# Side-chain replacements in a minibinder against a Priestia FAS1-like dehydratase domain-containing protein

The target was a FAS1-like dehydratase domain-containing protein from Priestia.

Target sequence: MIDGKFSILITKQDVQEYANSVNEKEGIYFSEEDAKQHGFASIPLPPSMPFLFLKPKEVLFHGVVHRTQSFDYNQPLYIDTNYMCEYTFKEVKRRHGYIFYEQKLTIFSEKGNQVATCSSTLIKGERE

Starting binder sequence: MKGIKVLERDENGKIKFIEMIFKSKLGHDILVTLDSPPMSEKEAERVKKQFQIALQKYRLDNN

The two are predicted to dock like this:
């Protein structure tokens, strides 16, 4: 089991760089005014951006197949905001010659409210 | 909405929960679900394109 706690603080520049990397062009990611006109408190993180926070060390994932990914948002994540994160990685079962892993990132506001959960299921052949 | 399965809408008909299906470089299906603040159909299609590129660049499987 690999576990960890860390904090994140994403800037406007970080969002712009990520949005460009995934060809995301919506104005809400580049302009606070546009974001507010669309009902956001400030510039939100693009919904796929937590992939950056889910990257395990490569040596642990040699020969692994990504099967499912879930993103569950209770609210958007925003720039210039501290979030506390809890990361877990564990083997959940072995079945039919495969090892099944779960990784989970739970994101909390500074007040301790859970604001998002990102989970992955991964499989690997047992002879690896 | 091609490749998007709407699993839940809110009381105003906006999309709240979707399932998207992508292919790995080995040809396996990768299911991605997003339960998010409500979005329009246009926003959901744009979000799927964002996830498609994100998986190509930041996927957890490698080799």
């Amino acid at each position: 089991m690999i576990d960890g706690k860390f904090s994140i603080l994403i800037t406007k520049q970080d969002v712009q760089e990520y949005a460009n990397s995934v060809n995301e062009k919506e104005g809400i990611y580049f302009s606070e005014e546009d974001a507010k006109q669309h009902g956001f408190a400030s510039i939100p993180l693009p919904p796929s951006m937590p992939f950056l926070f889910l990257k395990p060390k490569e040596v642990l994932f040699h020969g692994v197949v990504h099967r499912t990914q879930s993103f569950d948002y209770n609210q958007p994540l925003y720039i210039d905001t501290n979030y506390m994160c809890e990361y877990t990685f564990k083997e959940v079962k072995r079945r039919h010659g495969y090892i099944f892993y779960e990784q989970k990132l739970t994101i909390f506001s500074e007040k301790g409210n859970q604001v998002a959960t990102c989970s992955s299921t991964l499989i690997k052949g047992e002879r690896e | 909405m091609k490749g998007i399965k709407v699993l839940e809408r809110d009381e105003n008909g906006k999309i709240k929960f979707i399932e998207m299906i992508f292919k790995s470089k080995l040809g396996h299906d990768i299911l991605v679900t997003l339960d998010s603040p409500p979005m329009s159909e246009k926003e959901a299609e744009r979000v799927k394109k964002q996830f498609q590129i994100a998986l190509q660049k930041y996927r957890l499987d490698n080799n």

All structures and outcomes described here were computed predictions, not experimental measurements.

Round 1. Checked in silico, p.Leu34Met+p.Gln50Leu looked like a large downgrade from the starting design, which remained the running best. Binder Met34 kept the contacts of leucine, whereas Leu50, in the binder's helix, lost glutamine's hydrogen bonds to target Glu24 and Ser48. A hydrocarbon side chain probably suited this polar patch poorly, although the two replacements were not tested separately.

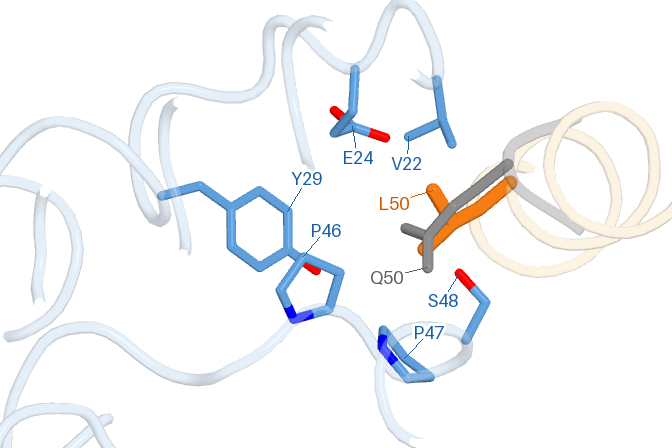
The p.Gln50Leu site with target Val22, Glu24, Pro47 and Ser48, showing the old side chain in gray, the new in orange and target residues in blue. Only one of the repeated predictions is pictured each time, with dashes for its possible hydrogen bonds; only those that persist from model to model count as bonds in the text.

Round 2. The replacement p.Asn62His left the binder's predicted hold on the target as it was, and was not kept. Asparagine in this binder loop had only grazed the target, while histidine formed a backbone hydrogen bond with target Val64, an interaction that does not require a particular side chain.

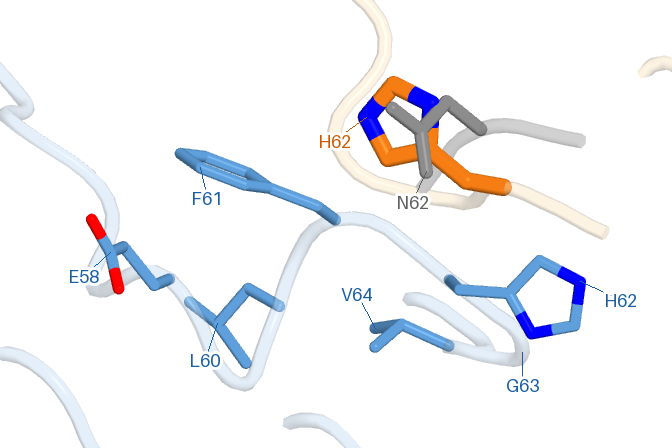
The p.Asn62His site with target Phe61, His62, Gly63 and Val64.

Round 3. The binder bearing p.Leu31Lys was predicted to engage the target about as tightly as the running best, and was set aside. Lysine added a contact with target Thr68 and preserved the backbone hydrogen bonds to target Arg67 and Gln69. This position in the binder's third strand seemed to contribute mainly through its backbone.

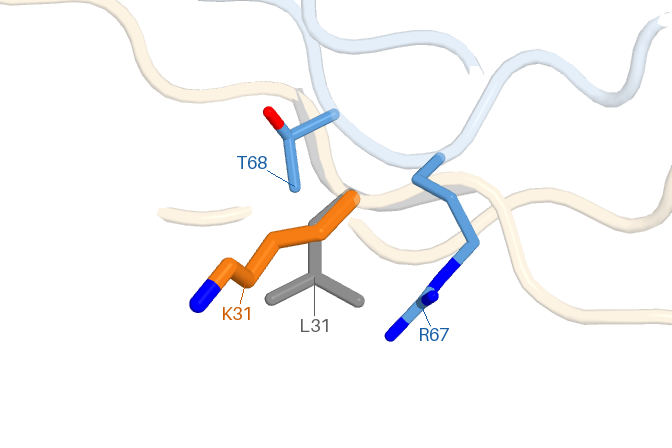
The p.Leu31Lys site with target Arg67 and Thr68.

Round 4. In silico, p.Asn63Tyr made no appreciable difference and was not retained. The binder's last residue went from brushing target His62 and Gly63 to brushing Val64, so the aromatic ring apparently found little to rest against.

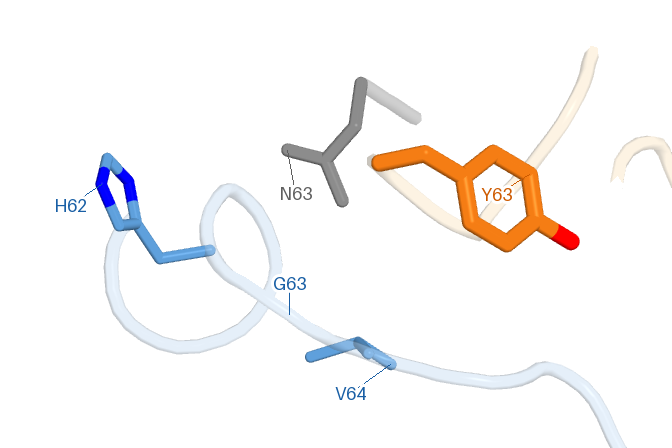
The p.Asn63Tyr site with target His62, Gly63 and Val64.

Round 5. The pair p.Ser36Leu+p.Arg46Tyr left the predicted hold far looser than that of the running best, and was rejected. Previously, binder loop residue Ser36 had lightly touched target Tyr73, and binder helix residue Arg46 had formed a salt bridge with target Glu24. The variant could not be placed reliably on the target, so its contacts could neither explain the decline nor assign it to one replacement.

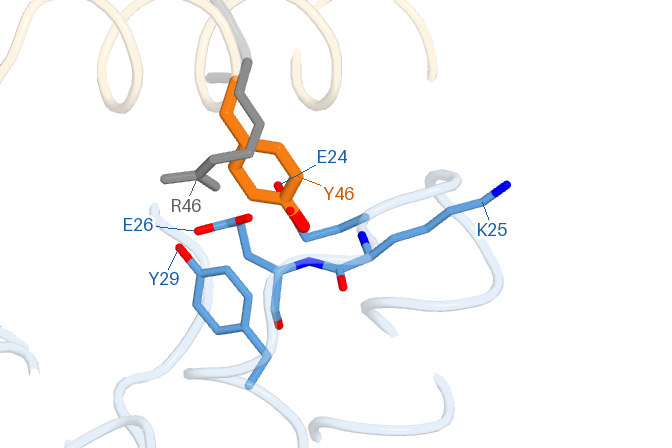
The p.Arg46Tyr site, with the variant laid onto the earlier design's pose, beside target Glu24, Lys25, Glu26 and Tyr29.

Round 6. With p.Phe51Tyr+p.Ala54Gly, the binder was predicted to engage about as tightly as the running best, which stayed in place. Binder Tyr51 retained the packing against target Pro47, Ser48, Phe51 and Phe71 and added a hydrogen bond to the Pro47 backbone. One helical turn along, Gly54 gave up alanine's packing against target Phe51. A gain and a loss may have cancelled, or neither may have mattered much.

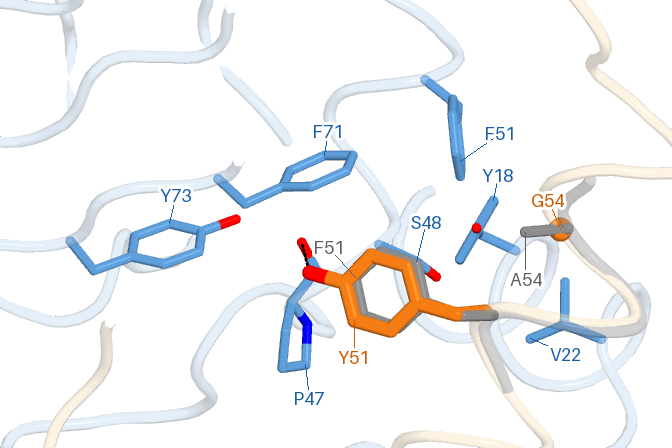
The p.Phe51Tyr+p.Ala54Gly sites with target Pro47, Ser48, Phe51 and Phe71.

Round 7. Assessed computationally, p.Asp35Lys looked like an upgrade and became the running best. On the binder's third strand, aspartate had placed a negative charge close to target Asp72. Lysine still lay against Asp72 and kept the backbone hydrogen bonds to target Phe71 and Tyr73. No new salt bridge appeared, and the one between binder Arg46 and target Glu24 was lost, so relief of charge repulsion was the likeliest explanation.

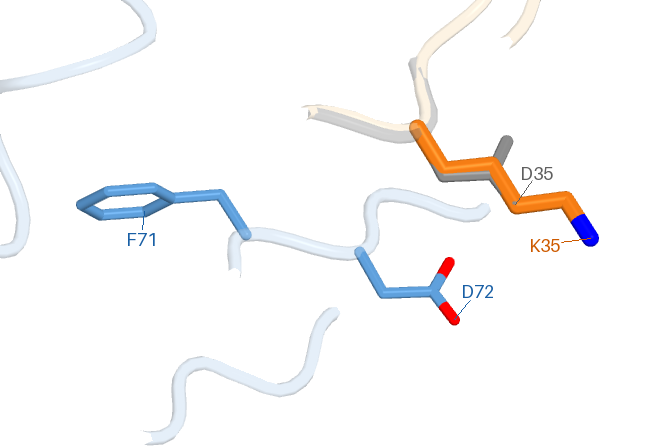
The p.Asp35Lys site with target Phe71 and Asp72.

Round 8. Adding p.Arg46Ser+p.Leu60Phe left the modelled hold much as it was, and neither replacement was carried forward. Binder Ser46 exchanged arginine's salt bridge, by then with target Glu26, for a hydrogen bond to target Glu24. In the binder's terminal loop, Phe60 reached target Pro56 and Leu122 as well as Leu54 and His66, but binder Val32 lost its packing, perhaps offsetting any benefit.

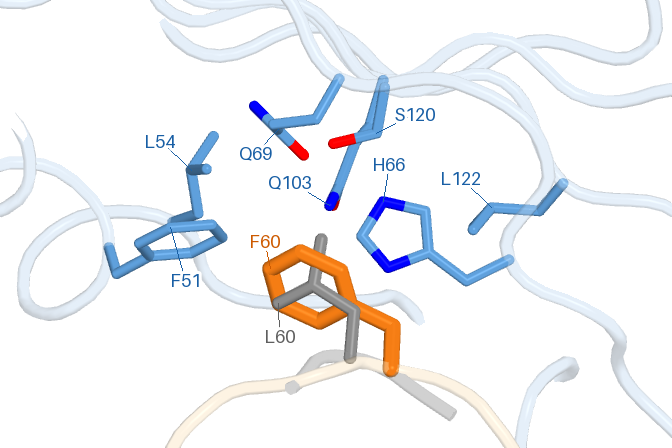
The p.Leu60Phe site with target Leu54, His66 and Leu122.

Round 9. The binder bearing p.Tyr58Phe matched the running best in predicted binding and was not adopted. Removing the hydroxyl from this loop residue cost a hydrogen bond to target Ser21, while the ring stayed against target Tyr18, Phe51 and Leu52. The hydroxyl therefore appeared dispensable.

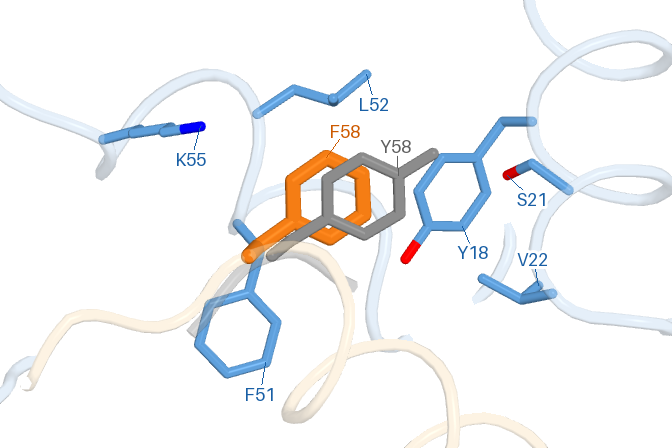
The p.Tyr58Phe site with target Tyr18, Ser21, Phe51 and Leu52.

Round 10. Checked in silico, p.Ile30Val+p.Val47Phe looked like an improvement, and both replacements joined Lys35 in the running best. On the binder's strand, Val30 settled against target His66 and Thr68, where isoleucine had made only marginal contact. On its helix, Phe47 extended valine's contact with target Pro47 to Ser48 and Phe71. The ring plausibly filled space between the target's helix and strand, but neither replacement could be credited alone.

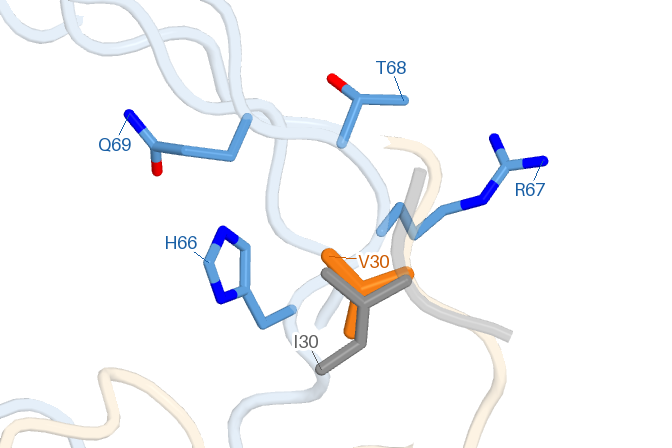
The p.Ile30Val site with target His66, Arg67, Thr68 and Gln69.

Round 11. The pair p.His28Tyr+p.Lys35Ile left the predicted hold looser than that of the running best, and was discarded. Binder Tyr28 lost histidine's packing against target Val65, and binder Val30 and Val32 lost their contacts too. Ile35 kept lysine's contacts but offered no positive charge beside target Asp72. Poorer seating of the strand, the lost charge or both could have been responsible.

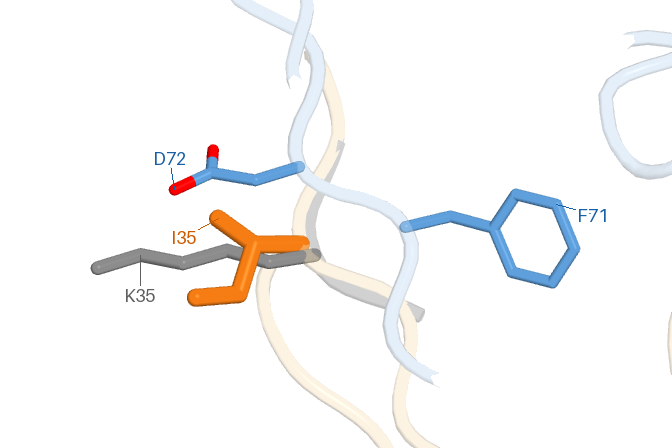
The p.Lys35Ile site with target Phe71 and Asp72.

Round 12. The binder carrying p.Leu34Ala+p.Phe51Val was computed to engage about as tightly as the running best, and was not kept. Both smaller side chains largely withdrew from the surface around target Phe71, while binder Val32 gained contact with that residue and binder Ala54 with target Phe51. Such readjustment may have compensated, although the contacts did not fully explain the tolerance.

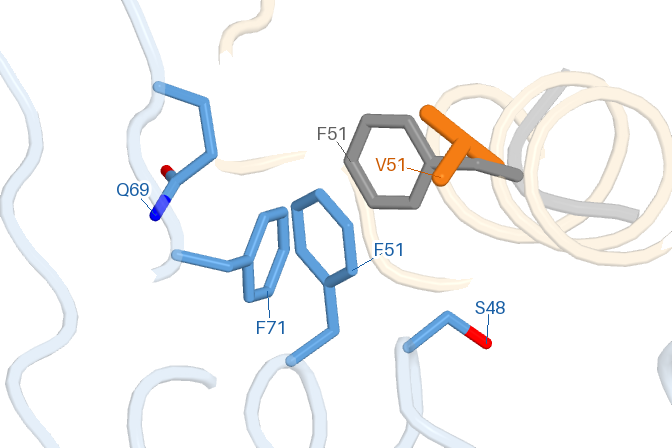
The p.Phe51Val site with target Ser48, Phe51, Gln69 and Phe71.

Round 13. In silico, p.Arg59Gly looked neutral, and the running best stood. Arginine in this binder loop had only skirted target Phe51 and Lys55, so glycine presumably had little interaction to lose.

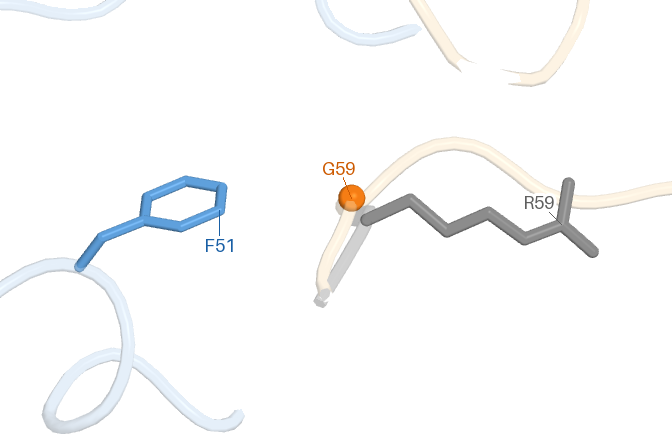
The p.Arg59Gly site with target Phe51.

Round 14. Introducing p.Gln50Lys+p.Leu55Ser left the predicted hold essentially unchanged, and the pair was dropped. Binder Lys50 kept glutamine's contacts with target Val22 and Glu24 and hydrogen-bonded to the backbone of target Asn23, consistent with a site that accepts long polar side chains. Binder position 55 scarcely reached the target as either leucine or serine.

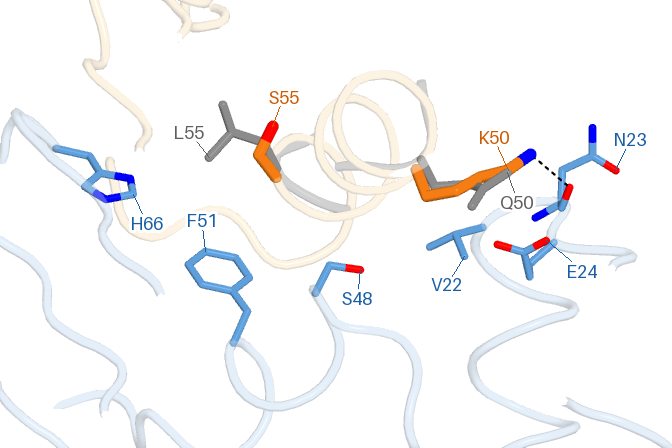
The p.Gln50Lys+p.Leu55Ser sites with target Val22, Asn23, Glu24 and Phe51.

Round 15. The binder bearing p.Arg46Ala was expected to engage about as tightly as the running best, and did not displace it. Alanine lost the salt bridge to target Glu26, but binder Lys42 formed one instead. Either this neighbour compensated or the bridge had contributed little.

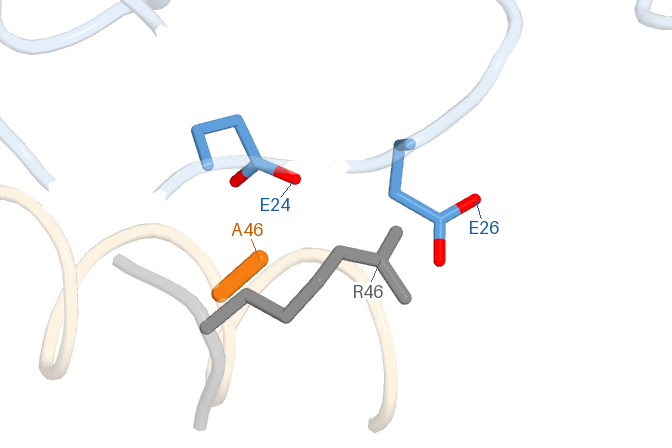
The p.Arg46Ala site with target Glu24 and Glu26.

Round 16. Evaluated in silico, p.Phe22Leu looked like neither a gain nor a loss, and was not retained. This position in the binder's second strand made no persistent contact with the target with either side chain.

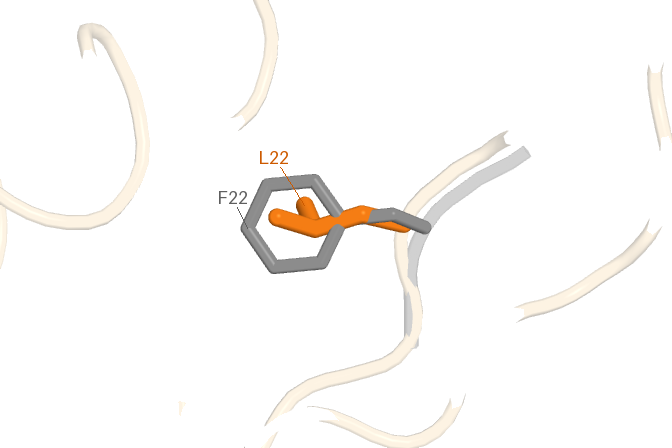
The p.Phe22Leu site, with no target residue near enough to be drawn.

The best design overall carried p.Ile30Val+p.Asp35Lys+p.Val47Phe. It was predicted to bind far better than the starting design, and its interface was modelled with confidence.

Final binder sequence: MKGIKVLERDENGKIKFIEMIFKSKLGHDVLVTLKSPPMSEKEAERFKKQFQIALQKYRLDNN

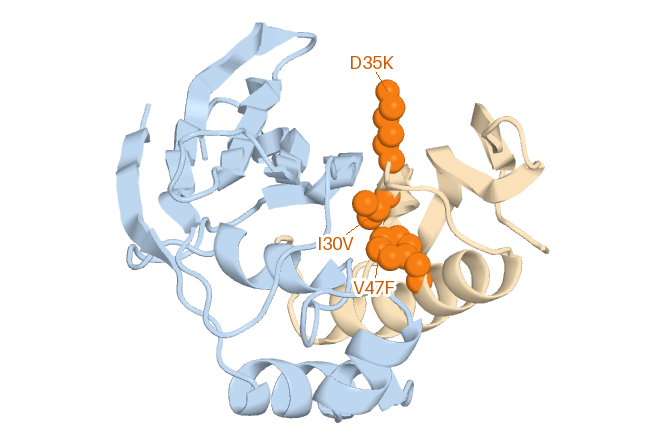
The whole final complex, with the target in pale blue, the binder in pale orange and side chains that differ from the start as orange spheres.

Taken together, the predictions favored a binder whose strand paired, through the backbones of positions 31, 33 and 35, with the target strand from Arg67 to Tyr73. The clearest side-chain preference was for lysine over aspartate at binder position 35, beside target Asp72. A compact valine at binder position 30 and an aromatic ring at 47 were favored as a pair. The best design also kept His28 against target Val65, a long polar residue at 50 near target Glu24, and aromatic or aliphatic residues at 51, 58 and 60 around target Phe51. Smaller side chains were nevertheless tolerated at binder positions 34 and 51 with Phe47 present, and neither Arg46 nor the Tyr58 hydroxyl appeared essential.

The predictions disfavored a negative charge beside target Asp72. Less certainly, because the evidence came from paired replacements, they also disfavored a nonpolar residue at binder position 50, Leu36 together with Tyr46, and Tyr28 together with Ile35.